# Changing a nanobody against a Mesorhizobium protein

The target is a tetracyclin repressor-like C-terminal domain-containing protein from an unclassified Mesorhizobium, possibly just one domain of it.

Target sequence: MELARINRSNSYSSAAWSRAIESCIKEAQVDGSIRKDIHPQTIASFLLNAWEGTVMRGKVDKDRTAFAAFEKVVFTTLS

Starting nanobody, numbered sequentially along the chain: QVQLVESGGGLVQAGGSLRLSCAASGSISSINRRGWYRQAPGKQRELVATINTKGYIDYADSVKGRFTISRDNAKNTVYLQMNSLKPEDTAVYYCRHISYGFSGLSDYWGQGTQVTVSS

The two are predicted to dock like this:
């Protein structure tokens, strides 16, 4: 039960996050807050994957280095 | 944290030109985007042009070929050169500054400058 619940939560949460990120990206592109030349689905996929890796590294390294790198790269890429 | 000073608006005849300026002061992040938006009476505010710190530019279709956005990083100033002005360009023009930094996105707006194009 716990393993199945964790697996369903992770799967549902990942799909829900991807759609939510994509929606936010679309709105930001229309608004002019971020660049328009990258497809929202592409950006959302990248952000989700990069965020998951960032969280994993944060747990191992026990500092904010991975999160600072994630933020810097994301803002540099999407600005 | 960021203050914007807009200038260059006014009244001009159709076919004429104006140059808007938006000077930024305060805590300017190294990653930012500045742009111009306009709002005519009874209409929604719309994007006109944006430029980021790398020089990536985006224009509204209605102004392509007539308007040019540029930036002077030494003065922290962004310009909008508006040529071949039409009565439909009449609006309040707002400068927008977006900082990408430690706290995420920070969004700043100027007070707006009126551009009126008469026939």
């Amino acid at each position: 039960m716990e393993l199945a619940r964790i697996n369903r939560s992770n799967s549902y949460s990942s799909a829900a996050w991807s759609r939510a990120i994509e929606s936010c990206i679309k709105e930001a592109q229309v608004d002019g807050s971020i660049r328009k030349d990258i497809h929202p689905q592409t950006i959302a996929s990248f952000l989700l994957n990069a965020w998951e890796g960032t969280v994993m590294r944060g747990k191992v390294d026990k500092d904010r280095t991975a999160f600072a790198a994630f933020e810097k790269v994301v803002f540099t890429t999407l600005s | 944290q960021v203050q914007l000073v807009e200038s260059g608006g006014g009244l001009v005849q159709a076919g004429g030109s104006l140059r808007l300026s938006c000077a930024a002061s305060g805590s300017i992040s190294s990653i930012n985007r500045r742009g111009w938006y306009r709002q005519a009476p009874g209409k929604q505010r719309e994007l006109v042009a944006t430029i980021n710190t790398k020089g990536y530019i985006d224009y509204a279709d209605s102004v392509k070929g007539r308007f040019t956005i540029s930036r002077d990083n030494a003065k922290n100033t962004v310009y909008l050169q508006m040529n071949s002005l039409k009565p439909e360009d009449t609006a309040v023009y707002y400068c927008r500054h977006i900082s990408y930094g430690f706290s995420g996105l920070s969004d700043y707006w100027g007070q707006g400058t009126q551009v009126t194009v008469s026939s």

Every structure and every shift in binding here is a computed prediction, not a measurement.

## p.Arg96Lys and p.Ile98Val

In the binder's CDR3 loop, Arg96 forms a salt bridge with target Asp31 and hydrogen-bonds to its backbone and to target Ser33. Binder Ile98 rests against that serine. Which is predicted to bind more tightly, this mutant or the starting design?

Result: Neither; they look equivalent. Lys96 and Val98 keep those contacts, plausibly because they preserve positive charge and hydrophobic character, although binder Asp107 comes near the like-charged target Asp31. The starting design stays.

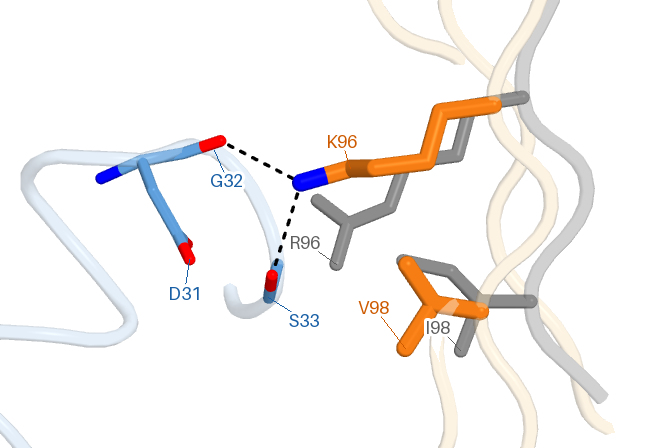
p.Arg96Lys and p.Ile98Val beside target Asp31 and Ser33, with old side chains gray, new ones orange and target residues blue. These views use one predicted model apiece and draw its polar contacts as dashes; the text follows the consensus of the predictions, so the two can differ.

## p.Ile98Val and p.Gly104Trp

In CDR3, Ile98 lies against target Ser33, while Gly104 only grazes target Phe75. What is your verdict on these changes: a help, a hindrance, or neither?

Result: Neither, by prediction. Trp104 packs against target Leu3, Glu71 and Phe75 and hydrogen-bonds to Glu71, and binder Tyr56 bonds to the target's Asp37 backbone. Val98 nearly loses the serine. Gains and losses may cancel, and neither change is kept.

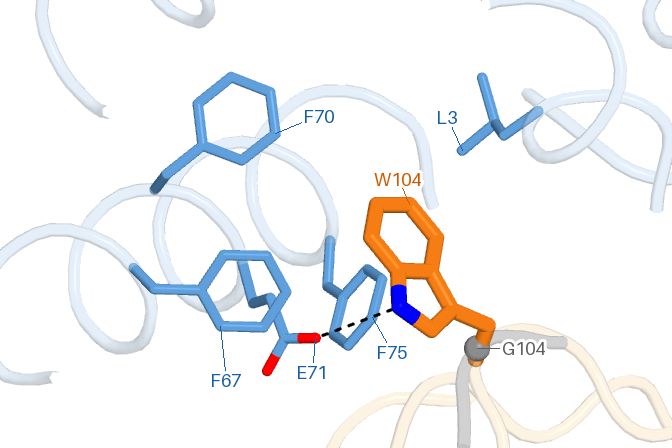
p.Gly104Trp with target Leu3, Phe67, Phe70, Glu71 and Phe75.

## p.Ile28Thr

Ile28, in the binder's CDR1, has no lasting contact with the target. Is this mutant predicted to be a poorer binder than the starting design?

Result: No, an equivalent one. Thr28 makes no lasting contact either, so the added polarity probably matters little to the interface. The isoleucine stays.

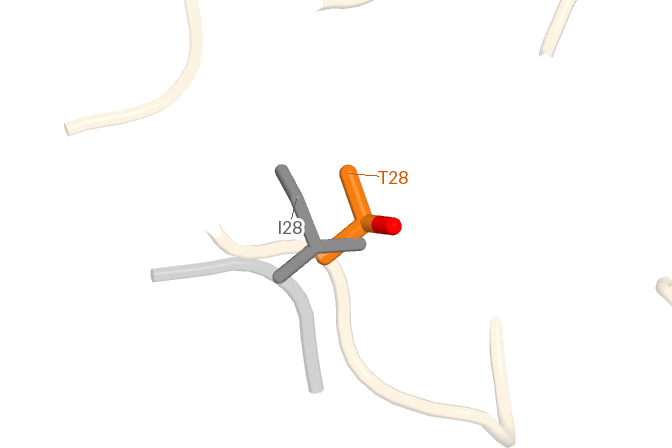
p.Ile28Thr, with no target residue near enough to draw.

## p.Tyr56His

Tyr56, in CDR2, lies against Arg35 and Asp37 in a target loop. If you tried histidine here, what would you anticipate?

Result: A predicted improvement, making this the best design so far. His56 packs only against Arg35. Binder Asp58 trades its salt bridge with target Lys36 for a hydrogen bond to that residue's backbone, and binder Arg33 approaches the like-charged Arg35. The smaller ring may let the loops fit together better, but the contacts offer no clear explanation.

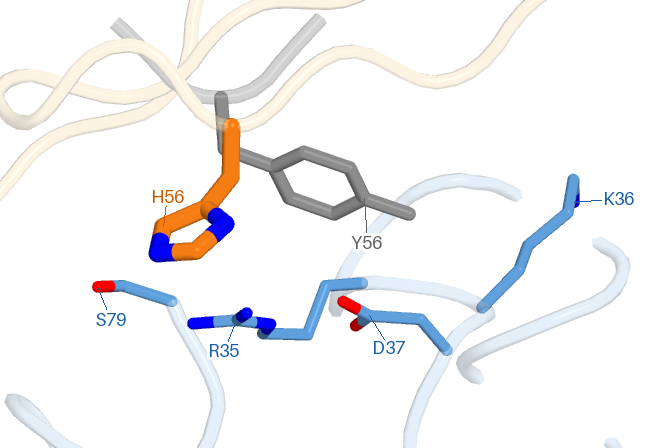
p.Tyr56His with target Arg35, Lys36, Asp37 and Ser79.

## p.Arg33Leu, p.Ile98Leu and p.Gly104Ala

Binder Arg33, in CDR1, hydrogen-bonds to the backbone of target Ser79 and packs against target Arg35 despite their shared charge. In CDR3, Ile98 touches target Ser33 and Gly104 brushes target Phe75. Which should bind more tightly, this mutant or the best design so far?

Result: The best design so far, by a wide predicted margin. The mutant cannot be placed reliably on the target and is dropped. Leucine's side chain cannot make the arginine's hydrogen bond, though any of the three changes could be responsible.

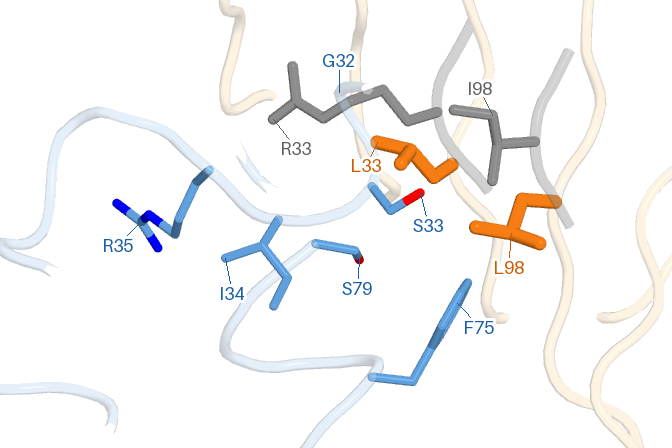
p.Arg33Leu and p.Ile98Leu with target Ser33, Arg35, Phe75 and Ser79.

## p.Asn52Tyr and p.Arg96Leu

Asn52, in CDR2, sits against target Ser79 and hydrogen-bonds to its backbone. Binder Arg96 holds target Asp31 by a salt bridge and a backbone hydrogen bond. Do these changes help, hinder, or do neither?

Result: They are a major hindrance in the prediction, leaving no trustworthy bound arrangement, and are discarded. Leucine removes the charge that pairs with Asp31, and tyrosine may crowd Ser79. Their effects cannot be separated.

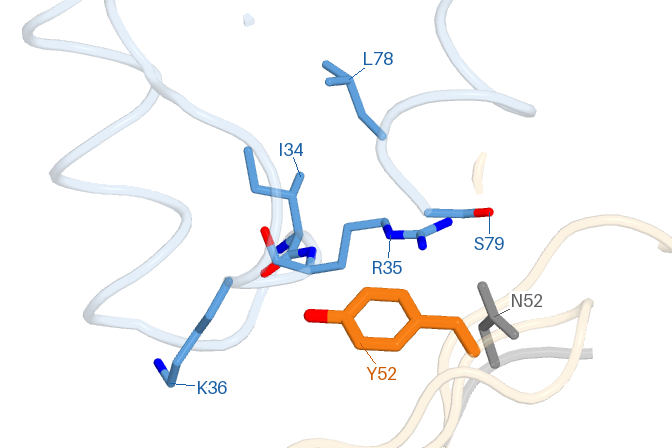
p.Asn52Tyr, laid onto the earlier design's pose, with target Arg35, Leu78 and Ser79.

## p.Arg33Thr and p.Tyr100Ser

Binder Arg33 contacts target Arg35 and the Ser79 backbone. Tyr100, in CDR3, packs against target Phe75 and Ser79 while hydrogen-bonding to the target's Ser33 backbone. Is this mutant a poorer binder than the best design so far?

Result: Yes, it is predicted to be far poorer, with no dependable placement, and is not kept. Both replacements can form hydrogen bonds, but they may be too short to reach the original partners.

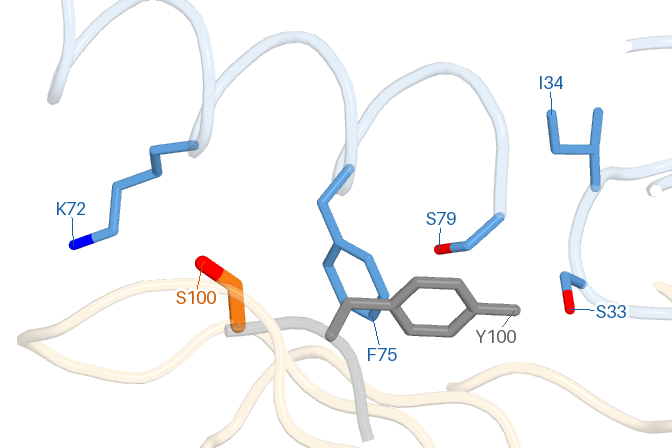
p.Tyr100Ser with target Ser33, Phe75 and Ser79.

## p.Arg96Lys and p.Tyr100Met

These CDR3 changes replace the arginine paired with target Asp31 and the tyrosine spanning target Ser33, Phe75 and Ser79. What outcome would you expect?

Result: A steep predicted decline. How the mutant would dock is uncertain, and it is set aside. Methionine offers hydrophobic bulk without tyrosine's ring or hydroxyl, which may matter, but the lysine could contribute too.

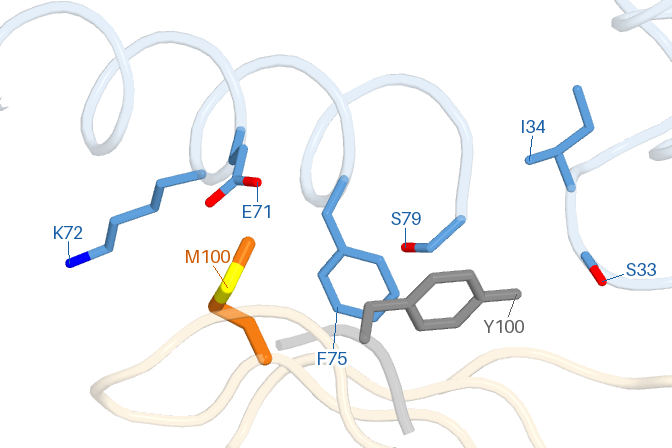
p.Tyr100Met with target Ser33, Phe75 and Ser79.

## p.Arg33Lys, p.Gly101Ser and p.Phe102Trp

Binder Arg33 meets target Arg35 and Ser79. In CDR3, Gly101 only skims target Phe75, and Phe102 skims target Glu71. Which binds more tightly, this mutant or the best design so far?

Result: The best design so far is predicted to be much tighter, and it stays. Yet the mutant makes new contacts. Lys33 bonds to the backbones of target Gly32 and Ser79, and Trp102 packs against target Trp51, Phe67, Phe70 and Glu71, adding a backbone hydrogen bond to the last. Ser101 remains peripheral.

Meanwhile, binder Asn52 loses its bond to Ser79 and binder Asp58 lets go of target Lys36. The new packing may come at the expense of CDR2's grip.

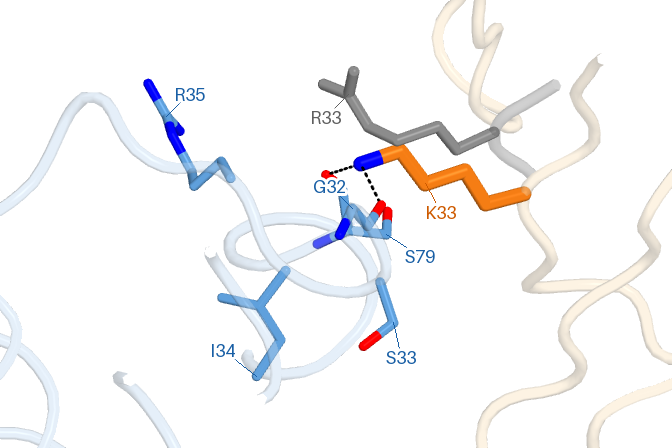
p.Arg33Lys with target Gly32, Arg35 and Ser79.

## p.Arg33Gln

This time only binder Arg33 changes, the residue lying against target Arg35 and bonded to the Ser79 backbone. Is glutamine a help, a hindrance, or neither?

Result: A large predicted hindrance, with no convincing bound position, so arginine stays. Removing the like-charge pairing might have seemed attractive. However, Ser79 ends the target chain as modelled, and arginine's reach, charge and multiple hydrogen-bond donors may together suit that spot.

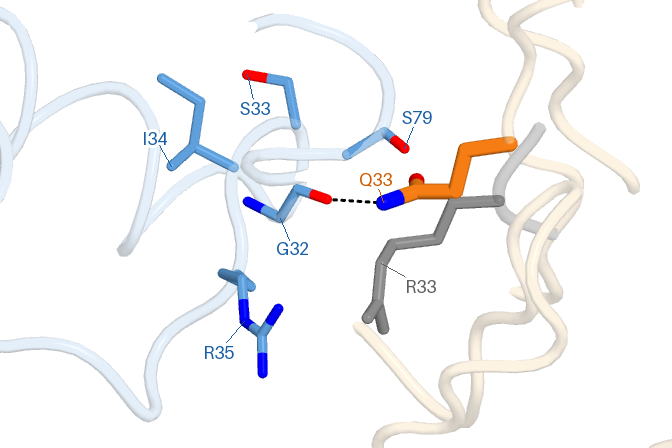
p.Arg33Gln with target Ile34, Arg35 and Ser79.

## p.Arg96Lys

Binder Arg96 engages both the side chain and the backbone of target Asp31. With lysine as the only change, is the mutant a poorer binder than the best design so far?

Result: Yes, poorer by prediction, and it is not adopted. Lys96 hardly reaches target Asp31 or Ser33, although binder Leu105 gains packing on target Phe75. Lysine kept its bonds in the first mutant, alongside Val98 and Tyr56, so it seems a context-dependent substitute for arginine's broad, branched tip.

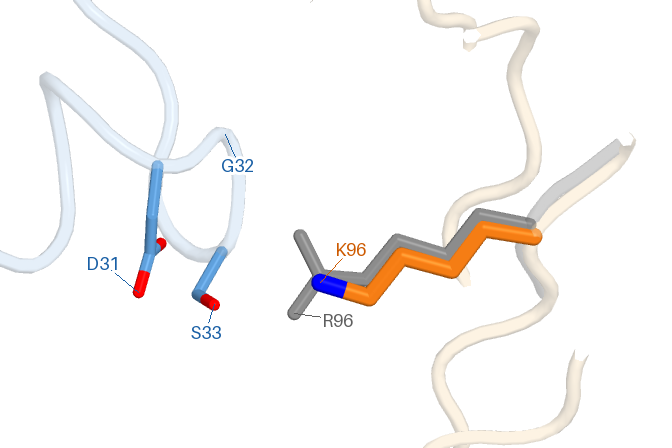
p.Arg96Lys with target Asp31, Gly32 and Ser33.

## p.Asn52Asp

Binder Asn52 touches target Ser79 and hydrogen-bonds to its backbone. What would you anticipate from an aspartate of almost the same shape?

Result: A severe predicted decline, with no reliable docking, so asparagine stays. Aspartate lacks the amide's hydrogen-bond donor and brings negative charge to the end of the target chain, where a carboxylate could repel it.

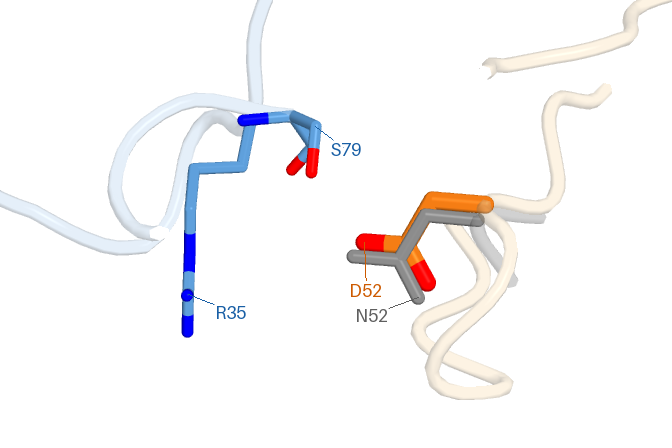
p.Asn52Asp with target Arg35 and Ser79.

## p.Ile31Met and p.Asp58Val

Binder Ile31, in CDR1, rests on target Phe75. Asp58, in CDR2, lies against target Lys36 and bonds to its backbone. Which should bind more tightly, this mutant or the best design so far?

Result: The best design so far, by a large computed margin. The mutant finds no credible placement and is dropped. Valine removes a polar partner for Lys36, while flexible methionine may fit Phe75 less snugly; either could be the cause.

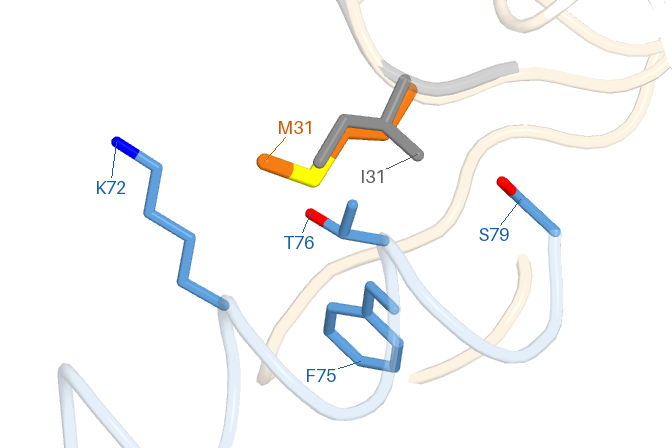
p.Ile31Met, laid onto the earlier design's pose, with target Lys72, Phe75 and Thr76.

## p.Ser30Asp, p.Ile98Val and p.Gly104Trp

Ser30, in the binder's CDR1, has no persistent partner. Binder Ile98 touches target Ser33, and Gly104 grazes target Phe75. What is your verdict: a help, a hindrance, or neither?

Result: A predicted help, and all three changes enter the best design so far. Asp30 forms a salt bridge with target Lys72, Val98 keeps the serine contact, and Trp104 settles against target Phe70, Val74 and Phe75. Binder Ile31 also reaches Lys72, and Tyr100 adds target Ile34 and Leu78.

Charge pairing and hydrophobic packing plausibly cooperate. Val98 and Trp104 were neutral earlier, but that mutant lacked His56 as well as Asp30, so the aspartate cannot take sole credit.

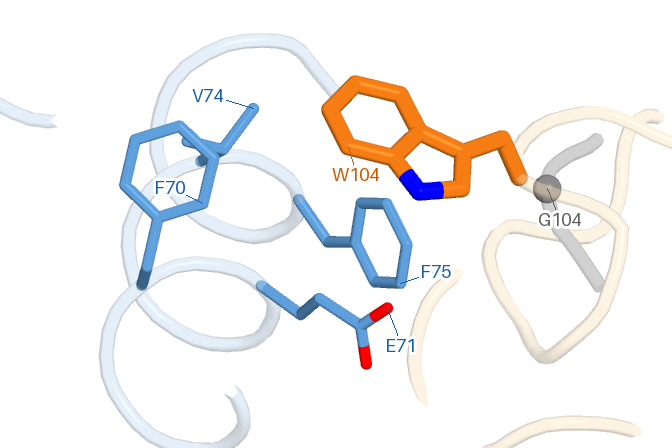
p.Gly104Trp with target Phe70, Glu71, Val74 and Phe75.

## p.Lys54Thr and p.Asp107Ser

Neither Lys54 in CDR2 nor Asp107 in CDR3 touches the target consistently. Is this mutant a poorer binder than the best design so far?

Result: No, it is predicted to be better, and both changes are carried forward. The new residues make no lasting contacts either. Elsewhere, binder Arg96 bonds to target Ser33, Ile31 reaches target Thr76, and Trp104 reaches target Leu78, while Tyr100 gives up Ile34 and Leu78. Removing a negative charge that can approach target Asp31 might help, but the contacts leave the reason unsettled.

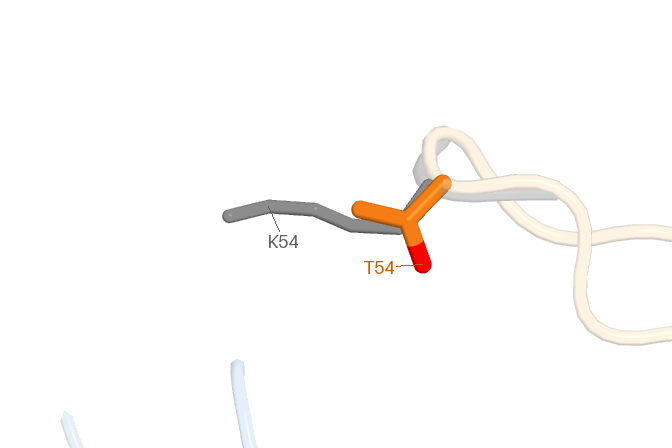
p.Lys54Thr, with no target residue close enough to appear.

## p.His56Thr and p.Tyr100Phe

Binder His56 now packs against target Arg35 and Asp37 and hydrogen-bonds to the latter. Binder Tyr100 bonds to the target's Ser33 backbone and packs against Phe75 and Ser79. What would you anticipate from these changes?

Result: A sharp predicted decline, with no secure placement, and neither is kept. Phenylalanine retains the ring without the hydroxyl, and threonine may fall short of Asp37. Either loss could matter.

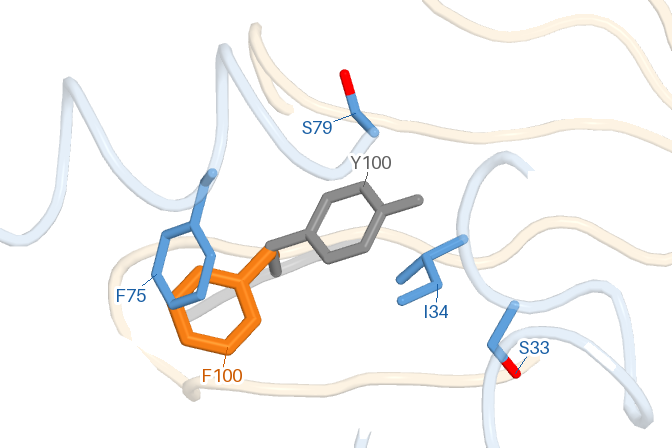
p.Tyr100Phe, laid onto the earlier design's pose, with target Ser33, Phe75 and Ser79.

## p.His56Tyr

This change restores the binder's original tyrosine where histidine contacts target Arg35 and bonds to Asp37. Which binds more tightly, the mutant or the best design so far?

Result: The best design so far, according to the prediction, so histidine stays. Tyr56 packs against both residues but lacks the hydrogen bond. Binder Asp58 swaps its bond to the target's Lys36 backbone for a salt bridge. Histidine is favored in both directions, each time alongside that backbone bond, suggesting a better fit against this loop.

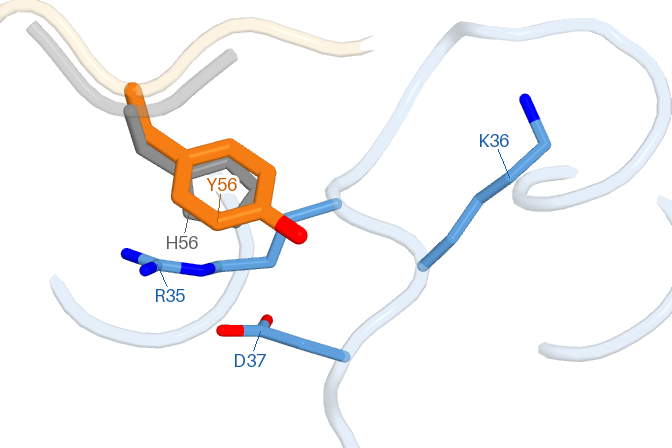
p.His56Tyr with target Arg35, Lys36 and Asp37.

## p.Ile31Ala and p.Tyr100Thr

Binder Ile31 covers target Phe75 and Thr76, while Tyr100 links target Ser33, Phe75 and Ser79. Are these smaller side chains a help, a hindrance, or neither?

Result: A predicted hindrance, and they are not kept. Ala31 retains both contacts, but Thr100 keeps only Phe75. Binder Trp104 loses target Phe75 and Leu78, while Leu105 moves against Phe75. Reduced bulk and the missing hydrogen bond probably loosen this patch, though neither change is isolated.

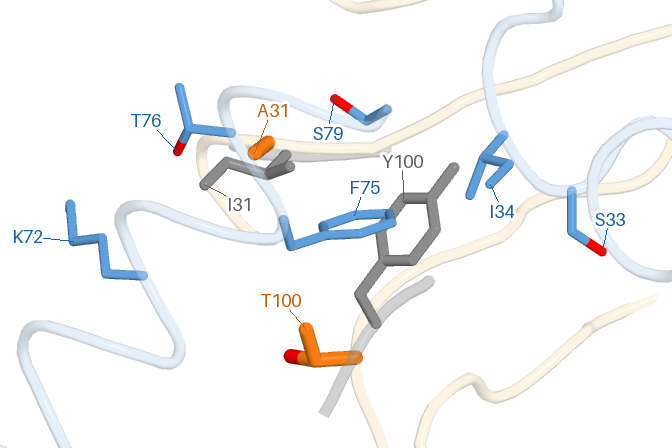
p.Ile31Ala and p.Tyr100Thr with target Ser33, Phe75, Thr76 and Ser79.

## The overall best design

The best design carries p.Ser30Asp, p.Lys54Thr, p.Tyr56His, p.Ile98Val, p.Gly104Trp and p.Asp107Ser. It is predicted to bind far better than the start, with moderate confidence in the modelled interface.

Final sequence: QVQLVESGGGLVQAGGSLRLSCAASGSISDINRRGWYRQAPGKQRELVATINTTGHIDYADSVKGRFTISRDNAKNTVYLQMNSLKPEDTAVYYCRHVSYGFSWLSSYWGQGTQVTVSS

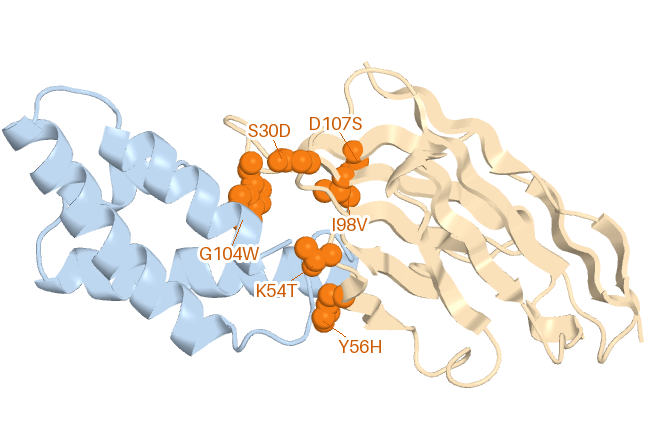
The final complex, with the target pale blue, the binder pale orange and side chains differing from the start as orange spheres.

## What this target wants from a binder

The predictions favor polar side chains that reach the target's backbone. Binder Arg33 and Asn52 hold target Ser79, binder Arg96 and framework Tyr37 hold target Asp31, and binder His56 and Asp58 engage the target loop from Arg35 to Asp37. Single changes support arginine at 33 and 96, neutral asparagine at 52, and histidine over tyrosine at 56.

Around target Phe75, they favor hydrophobic and aromatic side chains: binder Ile31, Trp104 and Tyr100, which also bonds to the target's Ser33 backbone. This evidence comes from combined changes, as does the case for Asp30, Val98 and the uncharged residues at binder positions 54 and 107. Asp30's salt bridge is not among the final design's main contacts.

The predictions argue against negative charge facing target Ser79, against shortening or removing the binder's hydrogen-bonding anchors, and against adding packing that costs CDR2 its hold. Even conservative swaps at the anchors can weaken predicted binding.